# Shaping a minibinder for an AraC effector-binding domain

The target is an AraC effector-binding domain-containing protein from Mycetocola zhujimingii.

Target sequence: MTVLSPELKPLPPQVVAQVSATAPGLGPENMSPVIGPLFDRLFDDLTSAGVTPGEEALAMYEELDPDTDGAGARAYAAFPVPAATVSALGYTVTEVPGTDLAVTWVHHGVMATIGDVWEALFGWIEANGYTPVGMCREVYLVSEPLPQEEWVTELQQPVVRA

Starting minibinder: SNNVSIEFVMELLRDLLEEIREAPISEKNREMFIKIAEEMLQRAEDAEGDPEEARKMAYKLFRQYAKLKKRFLEVVEEEAAQ

Computed backbone of the complex, before any changes:
């Protein structure tokens, strides 16, 4: 059994261009069909506008209430962009807030297992006296065009002490 | 301003395919790199006849080419060290 050894660190604020879409719920079967097309659309819109997307793509996820929100989850796709970048019809430029403290873990390999890693990370967070705040984040350090077995993803969960 | 044409990216991919085929790496890694590069070349060829799609695809593929070549060279060095 592999024991997680997450890192605790601050996260700086970051200017991104982002788009989002809803999905029936969290989990890779619901998120995978949504997040890929979002990144593709965002990349095309940024480059058509002459904006160079940053190298480290960022995804964020939030759980929604189907009864009040009409959907079970929302996925955000984002690229870092220069601070002077302006919003356009196809994307919003905004600041992903910094945090004083986040629990982070570097995942190697396929995305299909990342949900289990998140569950273990949330268990670690609770067991070690922290409370999650805000949306979880995934930073894709190594991804396409390489096969997923080569991928490297940093999972980031902002926290406060419980 | 974008100075990268789809024809230039296709030439880069063809050159990379030759390098992969000649490299002293395992057959498993060779097959992986060839598959990726050939798929990228096919996407470039599919976009070549439409100027707007060719421009968008050239930028995307050039960025992906840089990542693929970097990983390929890393693997060549890793296997040489074994």
């Amino acid at each position: 059994m592999t024991v997680l050894s997450p890192e605790l660190k601050p996260l700086p604020p970051q200017v991104v261009a982002q788009v989002s879409a809803t999905a029936p719920g969290l989990g890779p079967e619901n998120m995978s069909p949504v997040i890929g097309p979002l990144f593709d659309r965002l990349f095309d819109d940024l480059t058509s506008a002459g904006v160079t997307p940053g190298e480290e793509a960022l995804a964020m996820y939030e759980e929604l209430d189907p009864d009040t929100d009409g959907a079970g989850a929302r996925a955000y796709a984002a690229f870092p962009v220069p601070a002077a970048t302006v919003s356009a019809l196809g994307y919003t430029v905004t600041e992903v807030p910094g945090t004083d403290l986040a629990v982070t873990w570097v995942h190697h390999g396929v995305m299909a297992t990342i949900g289990d890693v998140w569950e273990a990370l949330f268990g670690w967070i609770e067991a070690n006296g922290y409370t999650p705040v805000g949306m979880c984040r995934e930073v894709y350090l190594v991804s396409e065009p390489l096969p997923q077995e080569e991928w490297v993803t940093e999972l980031q969960q902002p926290v406060v002490r419980a | 301003s974008n100075n990268v044409s789809i024809e230039f990216v296709m030439e880069l991919l063809r050159d990379l395919l030759e390098e992969i085929r000649e490299a002293p790496i395992s057959e498993k890694n060779r097959e992986m790199f060839i598959k990726i590069a050939e798929e990228m070349l096919q996407r470039a060829e599919d976009a070549e006849g439409d100027p707007e799609e060719a421009r968008k695809m050239a930028y995307k593929l050039f960025r992906q080419y840089a990542k693929l070549k970097k990983r390929f060279l890393e693997v060549v060095e890793e296997e040489a060290a074994q």

Every structure and outcome here is a computed prediction, not a laboratory measurement.

## Along the target's P145 loop

Is predicted binding gained or reduced with I36Y? Sharply reduced, compared with the starting design, our first template. On binder helix 2, I36 rests against the target's P145 and L146. Tyrosine may be too bulky here, though the variant yields no reliable pose to inspect.

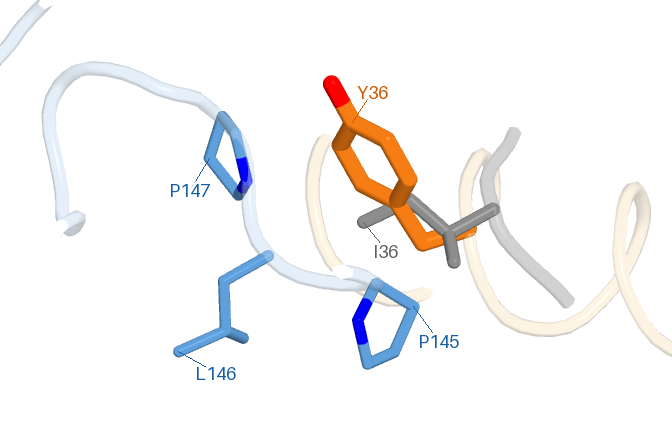
I36Y beside the target's P145, L146 and P147, with the old side chain gray, the new one orange and target residues blue. Only one of the repeated predictions is pictured each time, with dashes for its possible hydrogen bonds; the description keeps to bonds found in a majority of the models.

How does M40F affect modelled binding? It badly impairs it. M40, a turn further along, touches target P145. A rigid ring may fit less easily than flexible methionine, but the variant's placement is too uncertain to tell.

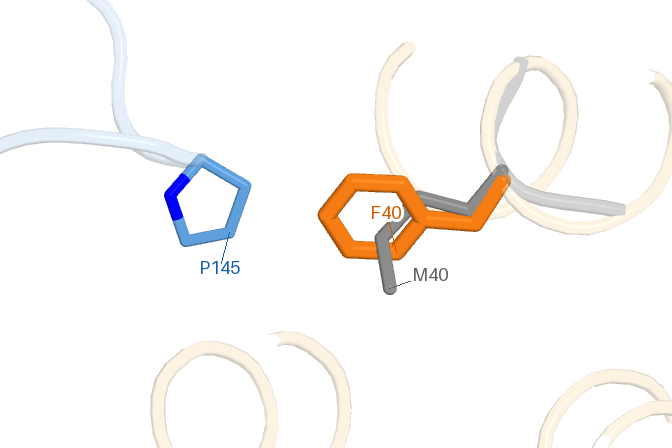
M40F laid onto the earlier pose, near target P145.

Is L68M predicted to be beneficial, detrimental or neutral? Detrimental. On helix 3, L68 grazes target P145 and L146, while methionine grazes only P145. Binder K67 also loses its salt bridge to target E55 and its contact with P145, so the cost may be indirect.

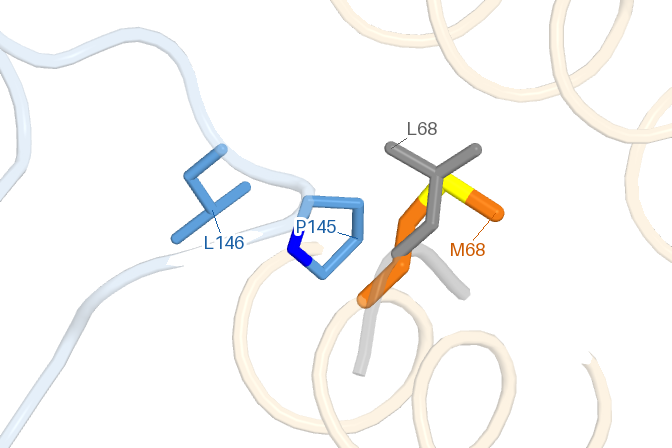
L68M near target P145 and L146.

Does I36H improve the modelled fit? No, it is much worse, with no dependable pose. Like tyrosine, histidine puts a ring with polar atoms where isoleucine offered a nonpolar surface to the target loop.

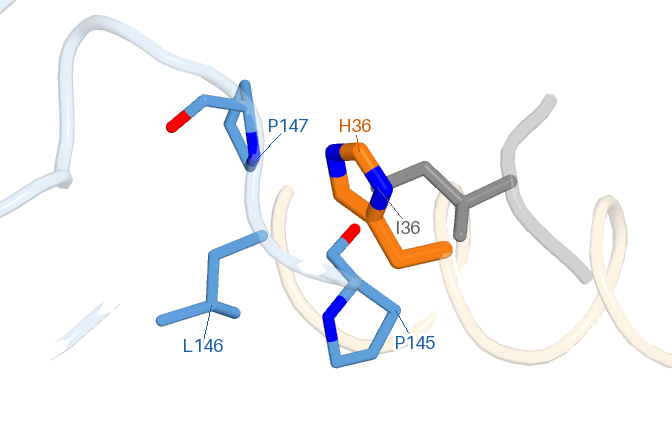
I36H beside target P145, L146 and P147.

Is the variant with I36V, K56F and L68K a better predicted binder than the template? No, a far poorer one. It shortens residue 36, replaces a lysine skimming target S48 and adds charge near target P145. No convincing pose emerges, and the blame cannot be divided.

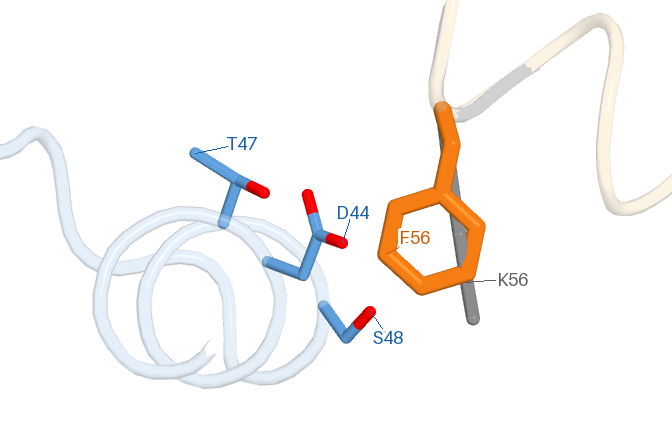
K56F laid onto the earlier pose, near target D44, T47 and S48.

## The central face of binder helix 3

Do Q64L and A66K come out better, worse or tied in the prediction? Far better, and this variant becomes the template. Q64 touched target P145; leucine covers both E144 and P145, plausibly a better match for the nonpolar proline ring. K66 has no consistent partner, though neither swap is tested alone.

Nearby, binder R63 trades packing on target P53 for E55 and F79 and adds a hydrogen bond to the E55 backbone, while binder K67 leaves P145.

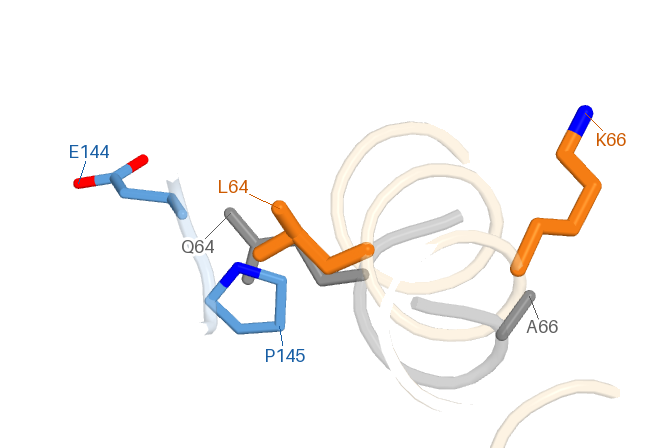
Q64L and A66K, with target E144 and P145.

Is modelled binding gained or lost with K56E, R63V and L64F? Much is lost, and the binder shifts. Valine keeps contact with target F43 but cannot make arginine's hydrogen bonds to the backbone of P53, G54 and E55. Binder residue 56 loses target D44, which a glutamate might repel. F64 keeps leucine's partners.

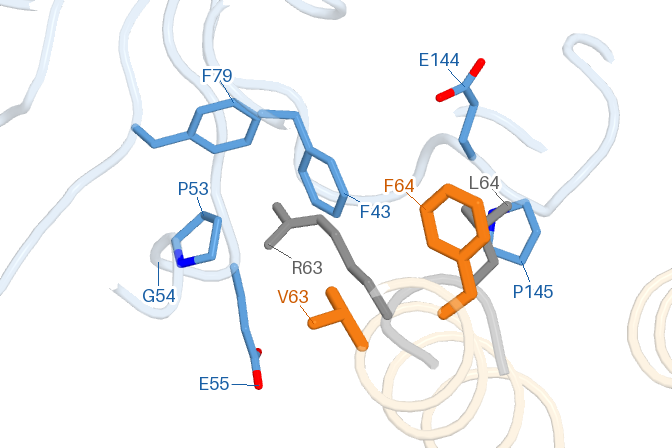
R63V and L64F, with target F43, P53, G54, E55, F79, E144 and P145.

What do Y59I, R63K and L68M do to predicted binding? They weaken it greatly. K63 forms a salt bridge with target E55 but gives up F79 and the hydrogen bond to P53. I59 keeps target T47 but loses F43, and M68 only brushes P145. The new charge pair apparently cannot offset these losses.

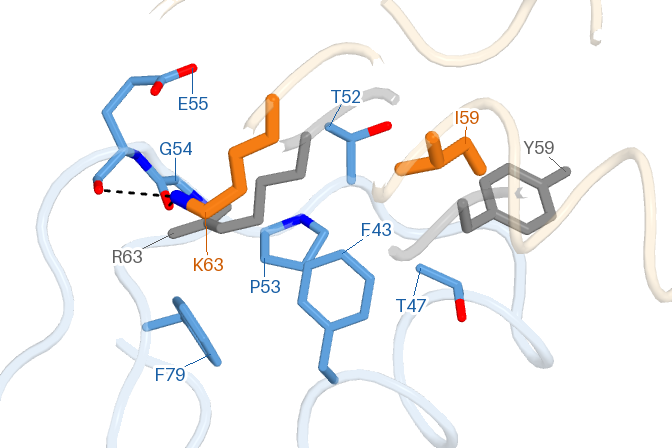
R63K and Y59I, with target residues including F43, T47, E55 and F79.

Are R55H, K60A and L64F expected to help, hurt or do nothing? They hurt badly. Binder residue 55 loses its hydrogen bond to target S48. A60 still touches target F43, and F64 still meets E144 and P145, so the contacts explain little of so large a drop.

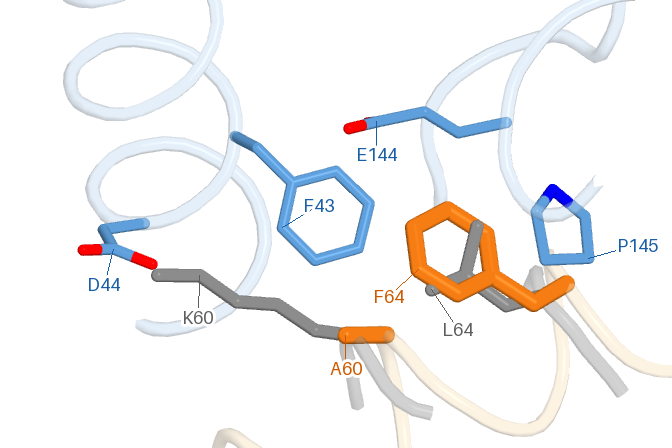
L64F and K60A, with target F43, D44, E144 and P145.

## The rim and the target's F43 patch

Does K28R improve the computed interface? No, it scores about the same, and the template stays. Neither side chain at this helix 2 position holds a contact with the target, and the charge is preserved.

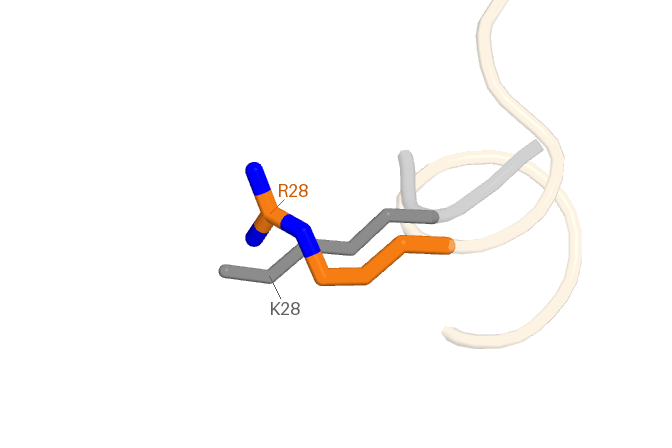
K28R, with no target residue close enough to draw.

Does K56Y make a better predicted binder? No, a poorer one. Lysine lay against target D44, whereas tyrosine finds no lasting partner. The binder also moves, taking its M32 off target P147 and its I36 off P145 and L146.

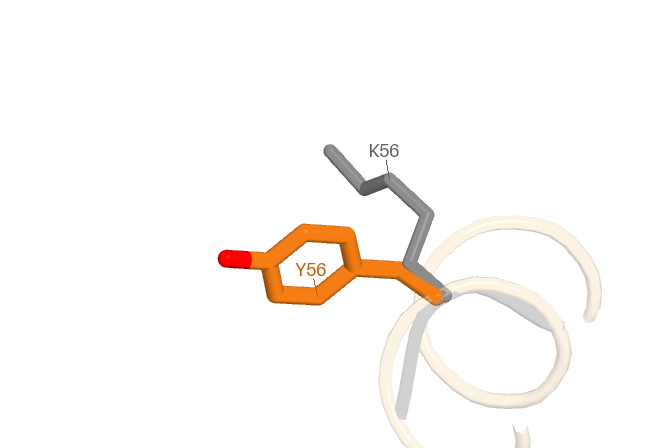
K56Y with the old binder laid onto the new pose, where no target residue is close enough to draw.

Where does the prediction place K60E, R63N and L68I against the template? Far below it. N63 touches only target F43 and makes none of arginine's backbone hydrogen bonds. E60 still meets F43 but brings negative charge near target D44, and I68 makes only glancing contact with P145.

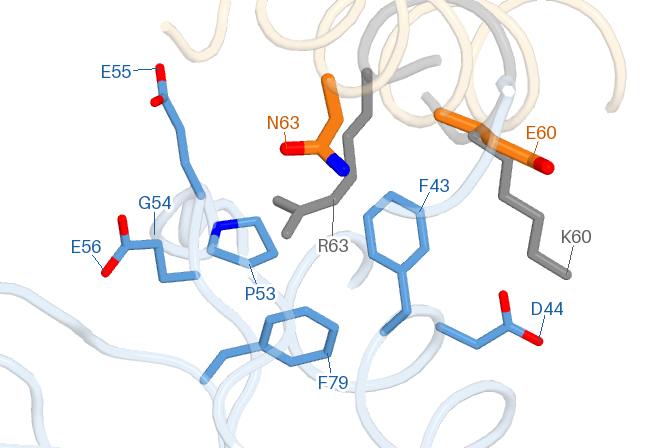
R63N and K60E, with target residues including F43, D44, P53, G54 and E55.

Does K56A raise or lower predicted binding? It lowers it steeply. Contact with target D44 disappears, as does binder R55's hydrogen bond to target S48. Since both small and large replacements fail alone, lysine's reach and positive charge near the aspartate probably matter.

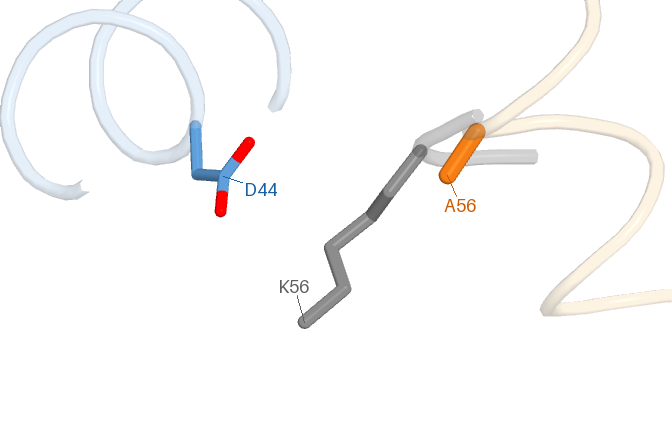
K56A near target D44.

What is the modelled effect of R63Y? Improved binding, making this the new template. Tyrosine keeps target F43, E55 and F79, adds packing on P53 and G54, and hydrogen bonds only to the G54 backbone. Its broad ring seems to suit this patch enough to outweigh the lost polar contacts, which include binder R71's salt bridge to target E150. Binder M32 also gains target L146 and E150.

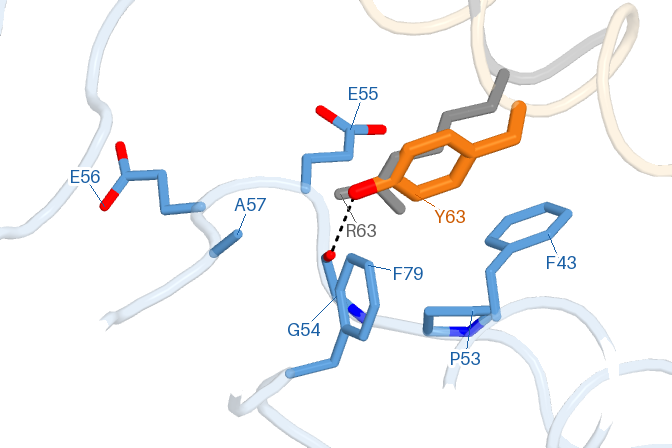
R63Y, with target residues including F43, P53, G54, E55 and F79.

Are N2L, E31K and Y59I together favorable, unfavorable or neutral in the model? Favorable, and they are carried into the template. Y59 had come to touch only target T47; isoleucine reaches F43 as well. Near the binder's N terminus, L2 skims target T47, G50 and T52. K31 has no regular partner, and Y63 loses target F79.

Y59I also appeared in a losing variant, so it may depend on its neighbors, but its own contribution is never isolated.

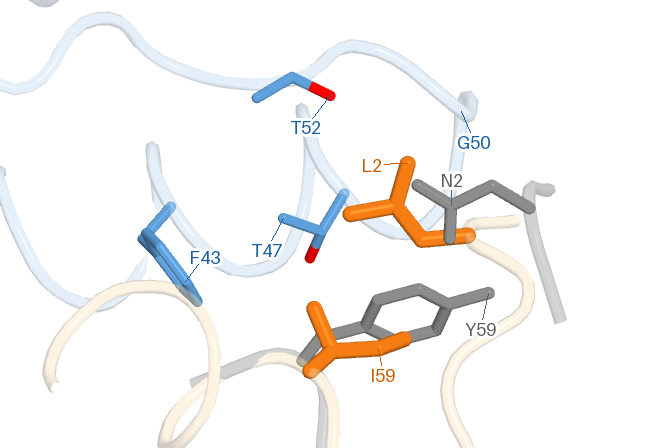
Y59I and N2L, with target F43, T47, G50 and T52.

## Between the target's E55 and P145 loops

Do S1N, Y63K and K67I improve the predicted fit? No, it worsens and the pose moves. K63 holds only target E55, abandoning F43, P53 and G54. I67 gains target P145 and L146 but loses lysine's contact with E55 and its hydrogen bonds to S143 and the E144 backbone. Binder residue 1 stays peripheral.

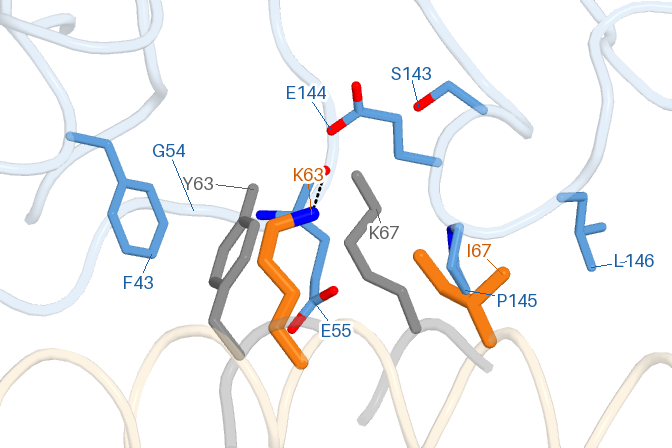
Y63K and K67I, with target residues including F43, G54, E55, S143, E144 and P145.

Is the K60R variant expected to bind better than the template? No, they are on par, and K60 stays. Arginine keeps target F43 and adds salt bridges to D40 and D44. Such pairs may gain little because charged groups must shed water to form them.

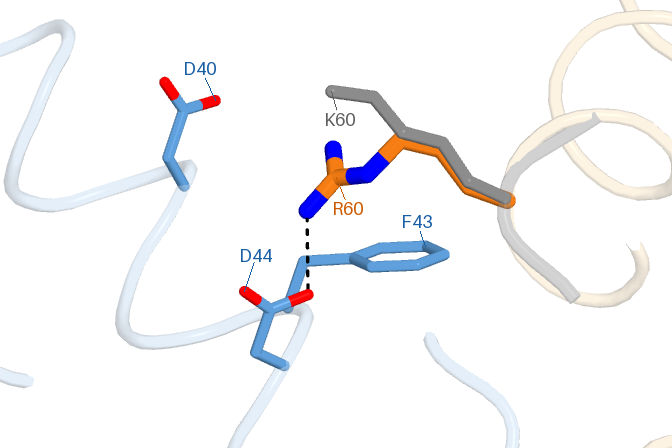
K60R, with target D40, F43 and D44.

Are Y63L and L68Q better, worse or tied in the model? Much worse. L63 touches only target P53 and cannot donate tyrosine's hydrogen bond, while polar Q68 leaves target P145. The binder shifts, pulling its M32 from target P147 and E150 and its I36 from P145.

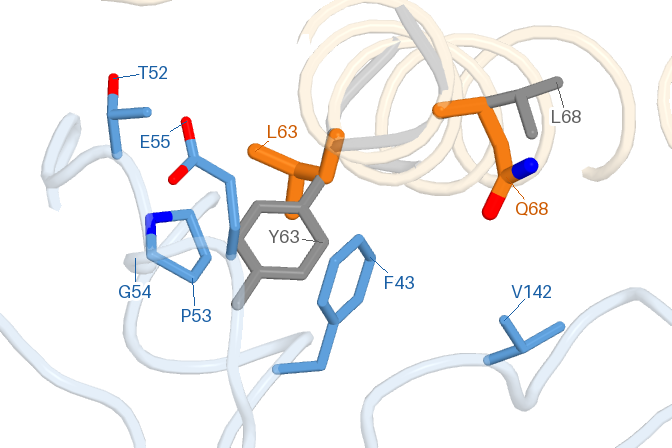
Y63L and L68Q with the old binder laid onto the new pose, near target residues including F43, P53 and V142.

## What the target asks of a binder

The best design carries N2L, E31K, Y59I, R63Y, Q64L and A66K. It has a confidently modelled interface and is predicted to bind far better than the starting design.

Best design: SLNVSIEFVMELLRDLLEEIREAPISEKNRKMFIKIAEEMLQRAEDAEGDPEEARKMAIKLFYLYKKLKKRFLEVVEEEAAQ

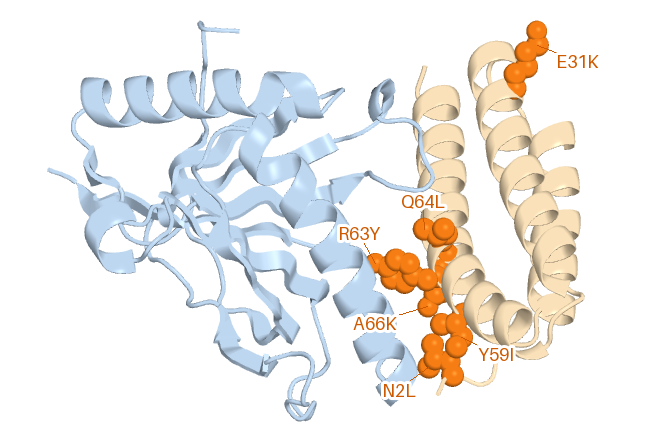
The final complex, with the target pale blue, the binder pale orange and side chains that differ from the start as orange spheres.

Against the target's P145–P147 loop, the predictions favor nonpolar, nonaromatic side chains: binder M32, I36, M40, L64 and L68. Rings at 36 or 40 fare badly, even methionine at 68 is a step down, and both variants with F64 lose, though alongside other swaps.

Around target F43, they favor tyrosine at binder position 63, spreading over P53, G54 and E55 and hydrogen bonding to the backbone. Arginine is the runner-up, and every variant with another residue there loses. Next door, binder I59 covers target F43 and T47.

Near the target's acidic residues, the predictions favor keeping binder K56, lysine or arginine at 60, and probably K67. Avoid removing or reversing those charges, but do not expect extra salt bridges alone to improve binding.